Biochemist: The target is an HNH endonuclease, with this sequence: MAKNEYGEKLDSNGYAPSILSKSPACLICGRYRTARHEVFFGPYRDKSKRLGLWANLCPWCHQNGVTAVHTNREADLRLKKWAQKKAMEYYGWPEARFIQEFGRLYL

The starting minibinder is: MLTEKERKIEDFRKIWRKYRKLVRFEISGNASPEERDAVNKELDRLQEELSKLVGNVEEAISLMFDGIEEDNQ

In silico complex, binder last:
């Protein structure tokens, strides 16, 4: 059984349990019928999966709405700021470690 | 006296509260299957209203994200 560096079990697609979404409901609006959104994507996508830095988002909050993270840079950055805070709290990381892992600070 | 922009944001805030209240009812376990269907149709309608009321995207995003911090504090 695959595990991340903190001993969290990974599912068949490489996801640790989310440290951001505590339920199947959309993190932002609370509706169901969600997809997993890796908060730090691109070159960091697999690391986001492995460290639980992903969120359940409904289509409106994920892709289709005027405030969706895929269509609105301000929403994307706001989620990244919140996720940075949660990662540093959960894993006990100083800012330097976050930069090492994700390339910059968002806070 | 509110400007048109201020009125839109106040309306957005009111509709967003209603939206969140209905979502909480749906997930409470107290809703029947018929009530869940009706609530989801109403949520779709409110979602359309919210989309029309977005005047300042930054402010709408702020209102929507405030609940994340409350729910996770």
């Amino acid at each position: 059984m695959a595990k991340n560096e903190y001993g969290e079990k990974l599912d068949s697609n490489g996801y640790a349990p989310s440290i951001l979404s505590k339920s199947p409901a959309c993190l932002i609006c609370g509706r169901y019928r969600t997809a997993r959104h890796e908060v730090f994507f691109g070159p960091y996508r697999d690391k986001s999966k492995r460290l639980g830095l992903w969120a359940n988002l409904c289509p409106w909050c994920h892709q289709n709405g005027v405030t969706a993270v895929h269509t609105n840079r301000e929403a994307d950055l706001r989620l990244k700021k919140w996720a940075q805070k949660k990662a540093m709290e959960y894993y006990g990381w100083p800012e330097a470690r976050f930069i090492q892992e994700f390339g910059r600070l968002y806070l | 006296m509110l400007t048109e922009k201020e009125r839109k944001i106040e309306d957005f805030r009111k509709i967003w509260r209603k939206y969140r209240k209905l979502v909480r009812f749906e997930i409470s376990g107290n809703a029947s299957p018929e009530e869940r269907d009706a609530v989801n149709k109403e949520l779709d309608r409110l979602q359309e209203e919210l989309s029309k009321l977005v005047g300042n995207v930054e402010e709408a995003i702020s209102l929507m994200f405030d609940g994340i911090e409350e729910d996770n504090q």

Structural biologist: Every structure and outcome here is computed, and none has been checked by experiment.

Biochemist: What happens with Q47Y and S62E together? In the binder's second helix, Q47 hydrogen-bonds to target R31 and rests against W60, while S62, in the third, has no consistent contact.

Structural biologist: The variant ranks far lower. Y47 keeps W60 and reaches target G65 and T67, and E62 forms a salt bridge with R78. But the bond from position 47 to R31 is gone, and binder L50 and M64 lose W60. The bulky tyrosine may displace its neighbours, though the two mutations can't be judged separately.

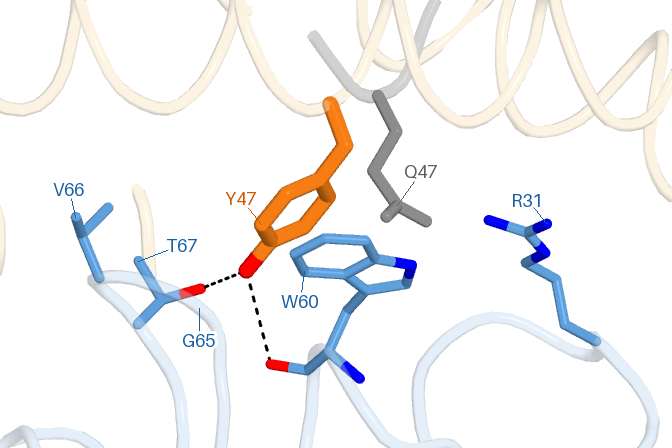
Q47Y near target R31, W60 and T67, with the old side chain gray, the new one orange and target residues blue. Dashes in these pictures mark polar contacts in a single prediction; a bond that most other predictions lack is treated as absent in the text.

Biochemist: How about L50G with M64I? Both original residues touch target W60, and M64, in helix 3, also meets I28 and T67.

Structural biologist: Computed binding drops sharply, and the binder can't be placed reliably. Glycine removes a hydrophobic side chain and tends to weaken helices, while isoleucine is shorter and stiffer than methionine. Either could spoil the fit around W60.

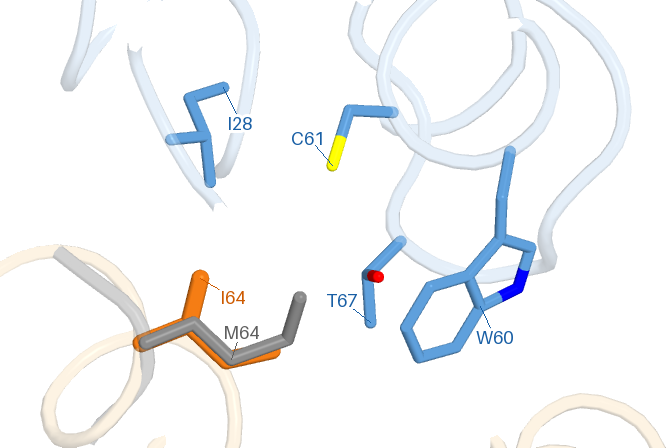
M64I beside target I28, W60, C61 and T67.

Biochemist: And Q47E, at the glutamine that contacts target R31 and W60?

Structural biologist: The ranking hardly moves, so the baseline stays. E47 makes a salt bridge with R31 and still lies against W60, and binder E69 pairs with target K86. Glutamate has nearly glutamine's shape and seems to do the same job.

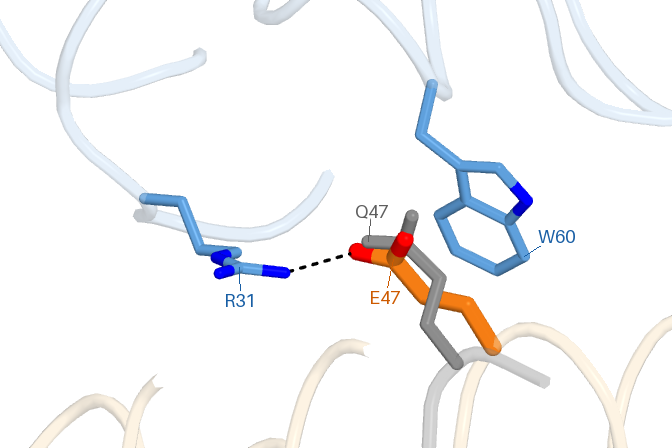
Q47E with target R31 and W60.

Biochemist: Y19, in helix 1, leans on target C29 and R31. What does Y19E do?

Structural biologist: It ranks lower. E19 only grazes those residues, despite being opposite in charge to R31. New contacts from binder W16 and S51 don't compensate. The site probably prefers an uncharged surface against C29.

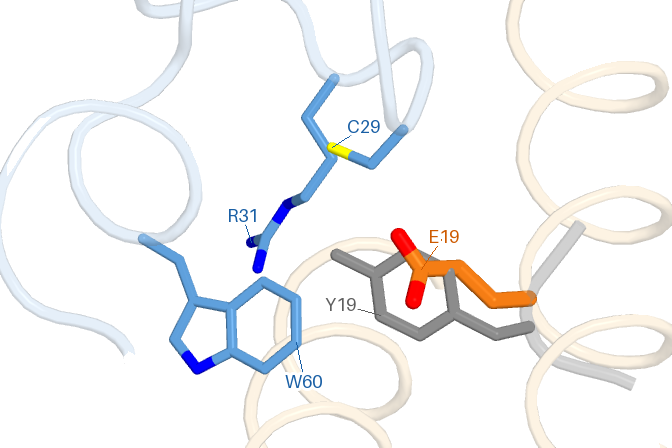
Y19E near target C29, R31 and W60.

Biochemist: Next come I61N and I68R, both in helix 3. I61 touches target T67, E74, A75 and R78, and I68 touches L27, I28 and W82.

Structural biologist: Computed binding goes down a long way, leaving no dependable pose. Putting polar and charged groups into two hydrophobic contacts is likely costly, but their individual shares are unknown.

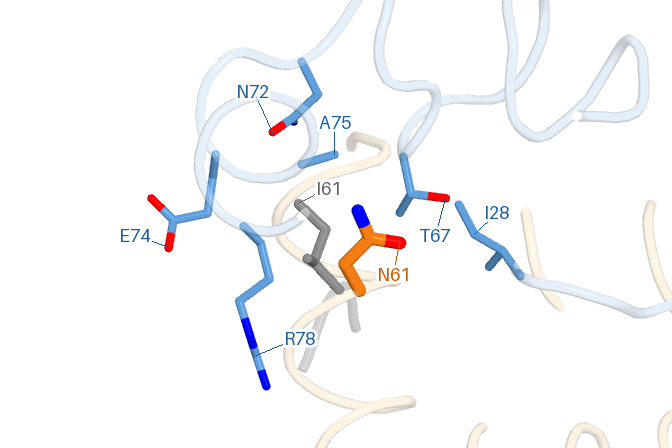
I61N overlaid on the baseline's pose, among target I28, T67, N72, E74, A75 and R78.

Biochemist: What about I68M alone, at that same patch of target L27, I28 and W82?

Structural biologist: This ranks higher and becomes the baseline. M68 sits against L27 and W82, with less contact to I28. Elsewhere, binder S51 gains a hydrogen bond to W60, I61 reaches target N72, and E69 settles against W82. Methionine is still hydrophobic, and its flexibility may let the helices seat better.

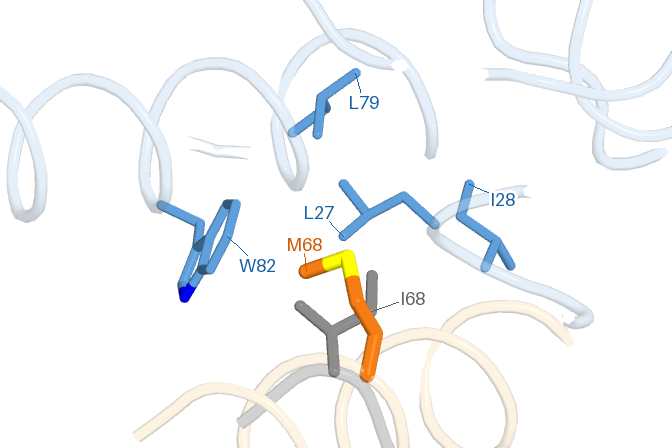
I68M among target L27, I28, L79 and W82.

Biochemist: Now L50H with F65Y. L50 contacts target W60, and F65, in helix 3, nestles among I28, A75, R78 and L79.

Structural biologist: The pair ranks much lower, and the predicted placement is uncertain. Both mutations bring polar atoms into largely nonpolar surroundings, where they may lack hydrogen-bond partners. Either or both could be responsible.

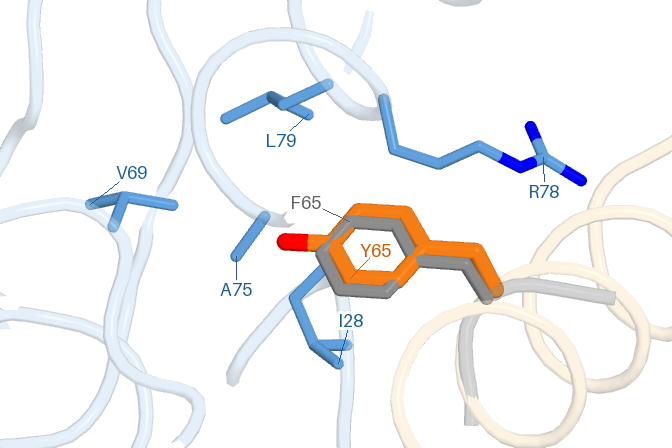
F65Y among target I28, V69, A75, R78 and L79.

Biochemist: V57, at the beginning of helix 3, just brushes target V66, T67 and N72. How does V57P fare?

Structural biologist: Computed binding goes up, and the proline is carried forward. P57 only skims T67 and N72, so contacts don't explain the gain. Proline often suits a helix's first turn and may steady the backbone there.

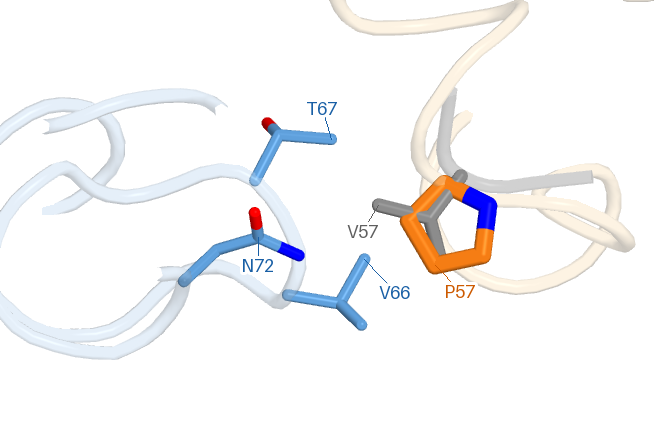
V57P near target V66, T67 and N72.

Biochemist: And I61V? In this baseline, I61 meets target T67, N72, E74 and A75.

Structural biologist: That one ranks lower. V61 keeps T67, E74 and A75 but trades N72 for R78, and binder S51 loses its bond to W60. Removing a carbon may loosen the fit in this setting.

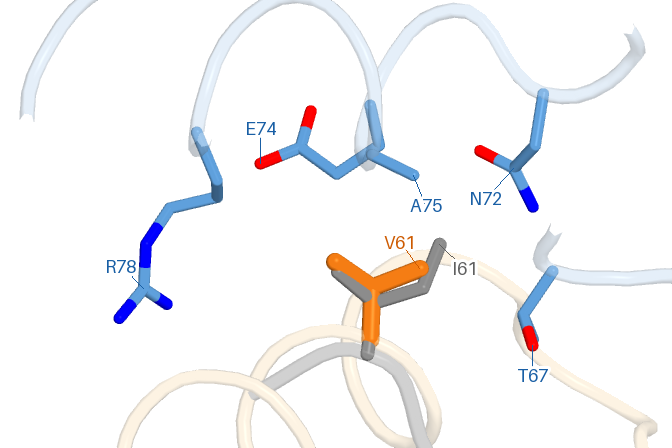
I61V among target T67, N72, E74, A75 and R78.

Biochemist: What of Y19H? The tyrosine currently lies on target C29 and R31 and hydrogen-bonds to the latter.

Structural biologist: Computed binding is essentially unchanged, and tyrosine stays. H19 touches both residues without the hydrogen bond, while binder W16 loses W60 and R20 loses its bond to C29. A smaller ring apparently covers the spot adequately.

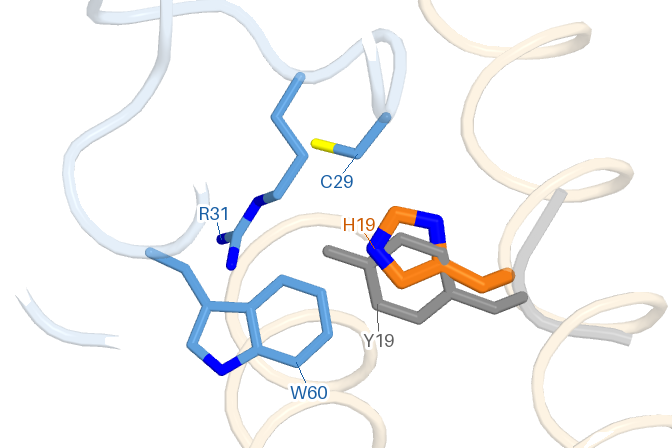
Y19H near target C29, R31 and W60.

Biochemist: V54 sits in the loop between binder helices 2 and 3, against target V66. What follows from V54L?

Structural biologist: A large fall in computed binding. L54 still touches V66, so the contacts offer no explanation. Perhaps the tight turn can't accommodate leucine's different shape.

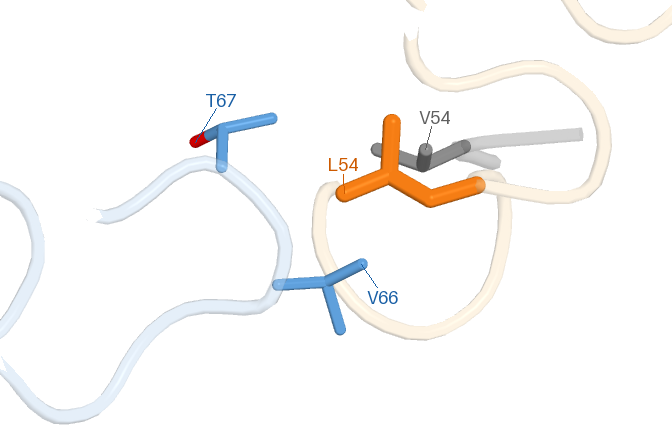
V54L beside target V66 and T67.

Biochemist: How does Q47E do on the current baseline, where Q47 still bonds to target R31 and touches W60?

Structural biologist: Again it ranks about level and isn't kept. E47 pairs with R31 and retains W60. Binder D44 already forms a salt bridge with that arginine in the starting design, which may be why another adds little.

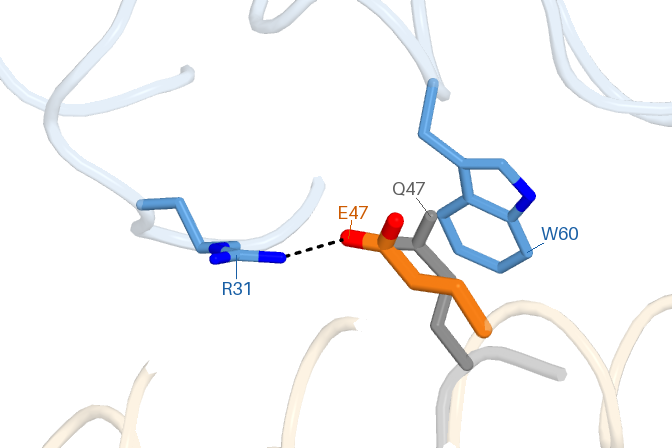
Q47E next to target R31 and W60.

Biochemist: The binder's own N72, at the end of helix 3, rests on target W82. What does N72D give?

Structural biologist: Computed binding goes down. D72 keeps W82 and gains a salt bridge with K86, but binder F65 loses A75, M68 loses a contact it had regained with I28, and E69 loses W82. The new ion pair may draw the helix away from more valuable packing.

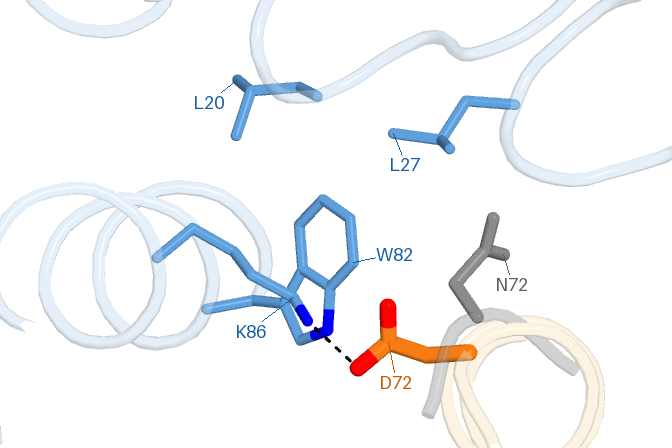
Binder N72D near target L20, L27, W82 and K86.

Biochemist: Then Y19L with I27Q, both in helix 1. Y19 contacts target C29 and R31, and I27 touches Y32.

Structural biologist: The variant ranks higher, and both mutations join the baseline. L19 keeps only C29, while Q27 stays on Y32 and hydrogen-bonds to the backbone of G30. Binder E26 reaches Y32, Q47 adds a backbone hydrogen bond with W60, W16 shifts from W60 to I28, and M64 loses I28. Helix 1 may fit this target loop better, though neither mutation can take the credit alone.

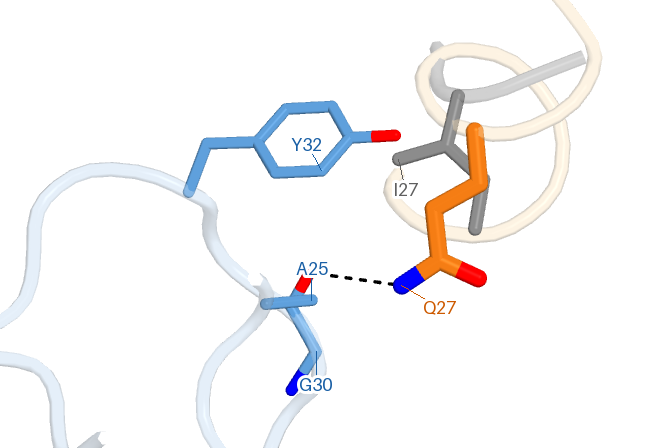
I27Q near target A25, G30 and Y32.

Biochemist: What if Q27R replaces that glutamine, with its contacts to target G30 and Y32?

Structural biologist: There's no real change in rank, so Q27 remains. R27 lies along A25 and Y32 without the G30 bond, and binder V54 loses T67. Either the extra packing compensates or that bond matters little.

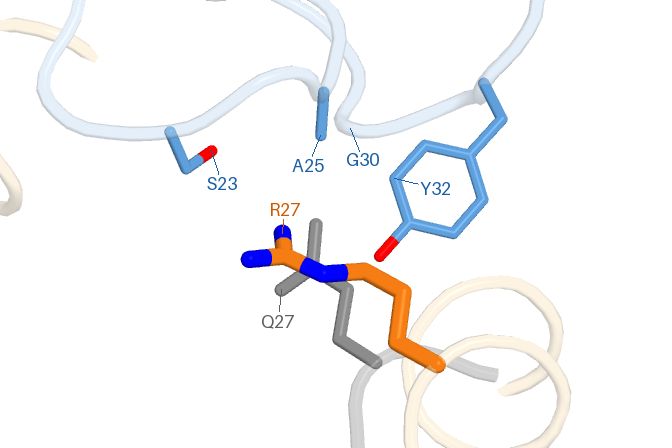
Q27R near target S23, A25, G30 and Y32.

Biochemist: R20, also in helix 1, hydrogen-bonds to the backbone of target C29. And R20M?

Structural biologist: Computed binding holds steady, and arginine stays. M20 lies against C29 instead of bonding to it, which suggests a long side chain can serve here without a charge.

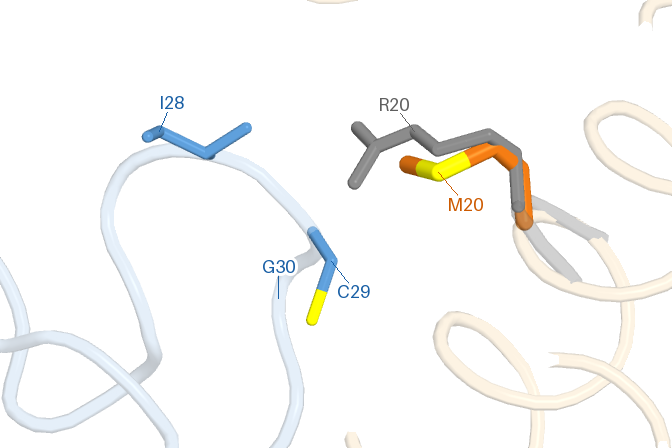
R20M beside target I28, C29 and G30.

Biochemist: What does I61V do in this background? I61 still touches target T67, N72, E74 and A75.

Structural biologist: This time it ranks about the same, and isn't adopted. V61 gives up target N72. Binder M64 regains I28, while V54 loses T67 and binder N72 loses a backbone hydrogen bond with K86. The S51 bond to W60 survives here, so valine's cost may depend on how the surrounding residues sit.

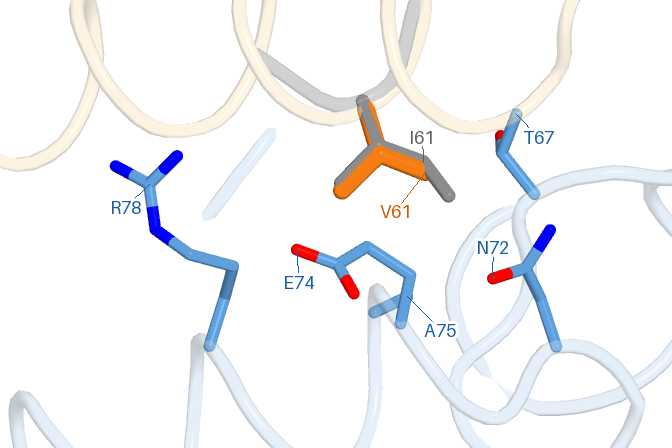
I61V with target T67, N72, E74, A75 and R78.

Biochemist: And P33D, at the start of helix 2, where proline has no lasting contact with the target?

Structural biologist: It makes no appreciable difference to computed binding, and proline is retained. D33 doesn't engage the target either, and both residues generally suit the start of a helix.

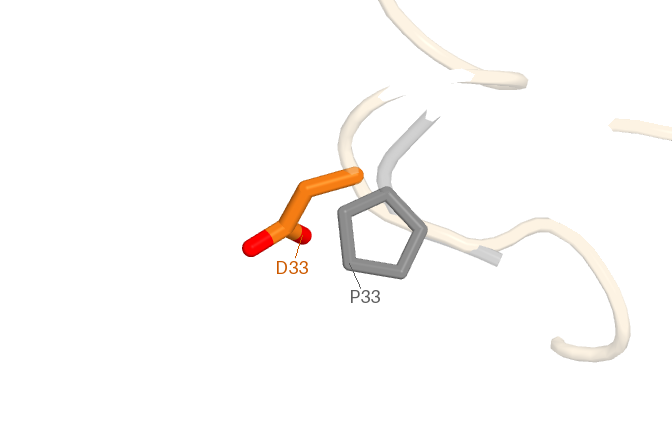
P33D, with no target residue close enough to be drawn.

Biochemist: Which design comes out best overall?

Structural biologist: The one carrying Y19L, I27Q, V57P and I68M. It ranks far higher than the start, with a confidently predicted interface: MLTEKERKIEDFRKIWRKLRKLVRFEQSGNASPEERDAVNKELDRLQEELSKLVGNPEEAISLMFDGMEEDNQ

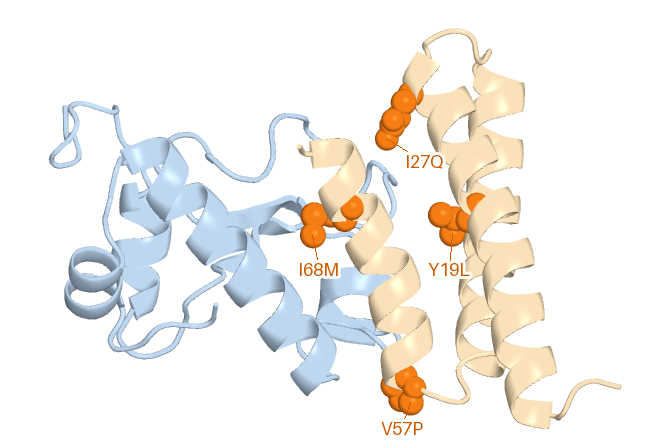
The final complex, with the target pale blue, the binder pale orange and side chains that differ from the start as orange spheres.

Biochemist: So what does this target want from a binder?

Structural biologist: The predictions favor a hydrophobic face on helix 3. Binder I61 covers target T67 and A75, M64 meets W60 and T67, F65 fits between I28 and L79, and M68 lies on L27 and W82. Methionine beats isoleucine at 68, and isoleucine is safer than valine at 61. Nearby, binder L50 packs against W60 and S51 hydrogen-bonds to it, with valine preferred at 54 and proline at 57.

Target R31 is met by polar residues, binder N40, D44 and Q47, with glutamate equally acceptable at 47. Along the target loop from I28 to Y32, binder W16 and V23 provide packing, and position 19 does best uncharged, with leucine there and glutamine at 27 the favored pair. Positions 20 and 27 allow some variety, as does 33, away from the interface.

The predictions argue against leucine at 54, glutamate at 19 and aspartate at binder position 72. They also discourage polar groups or glycine in the hydrophobic core and a bulky ring at 47, although that evidence comes only from paired mutations. No variant that adds a salt bridge ranks higher, so preserving the hydrophobic fit looks more useful than adding charge pairs.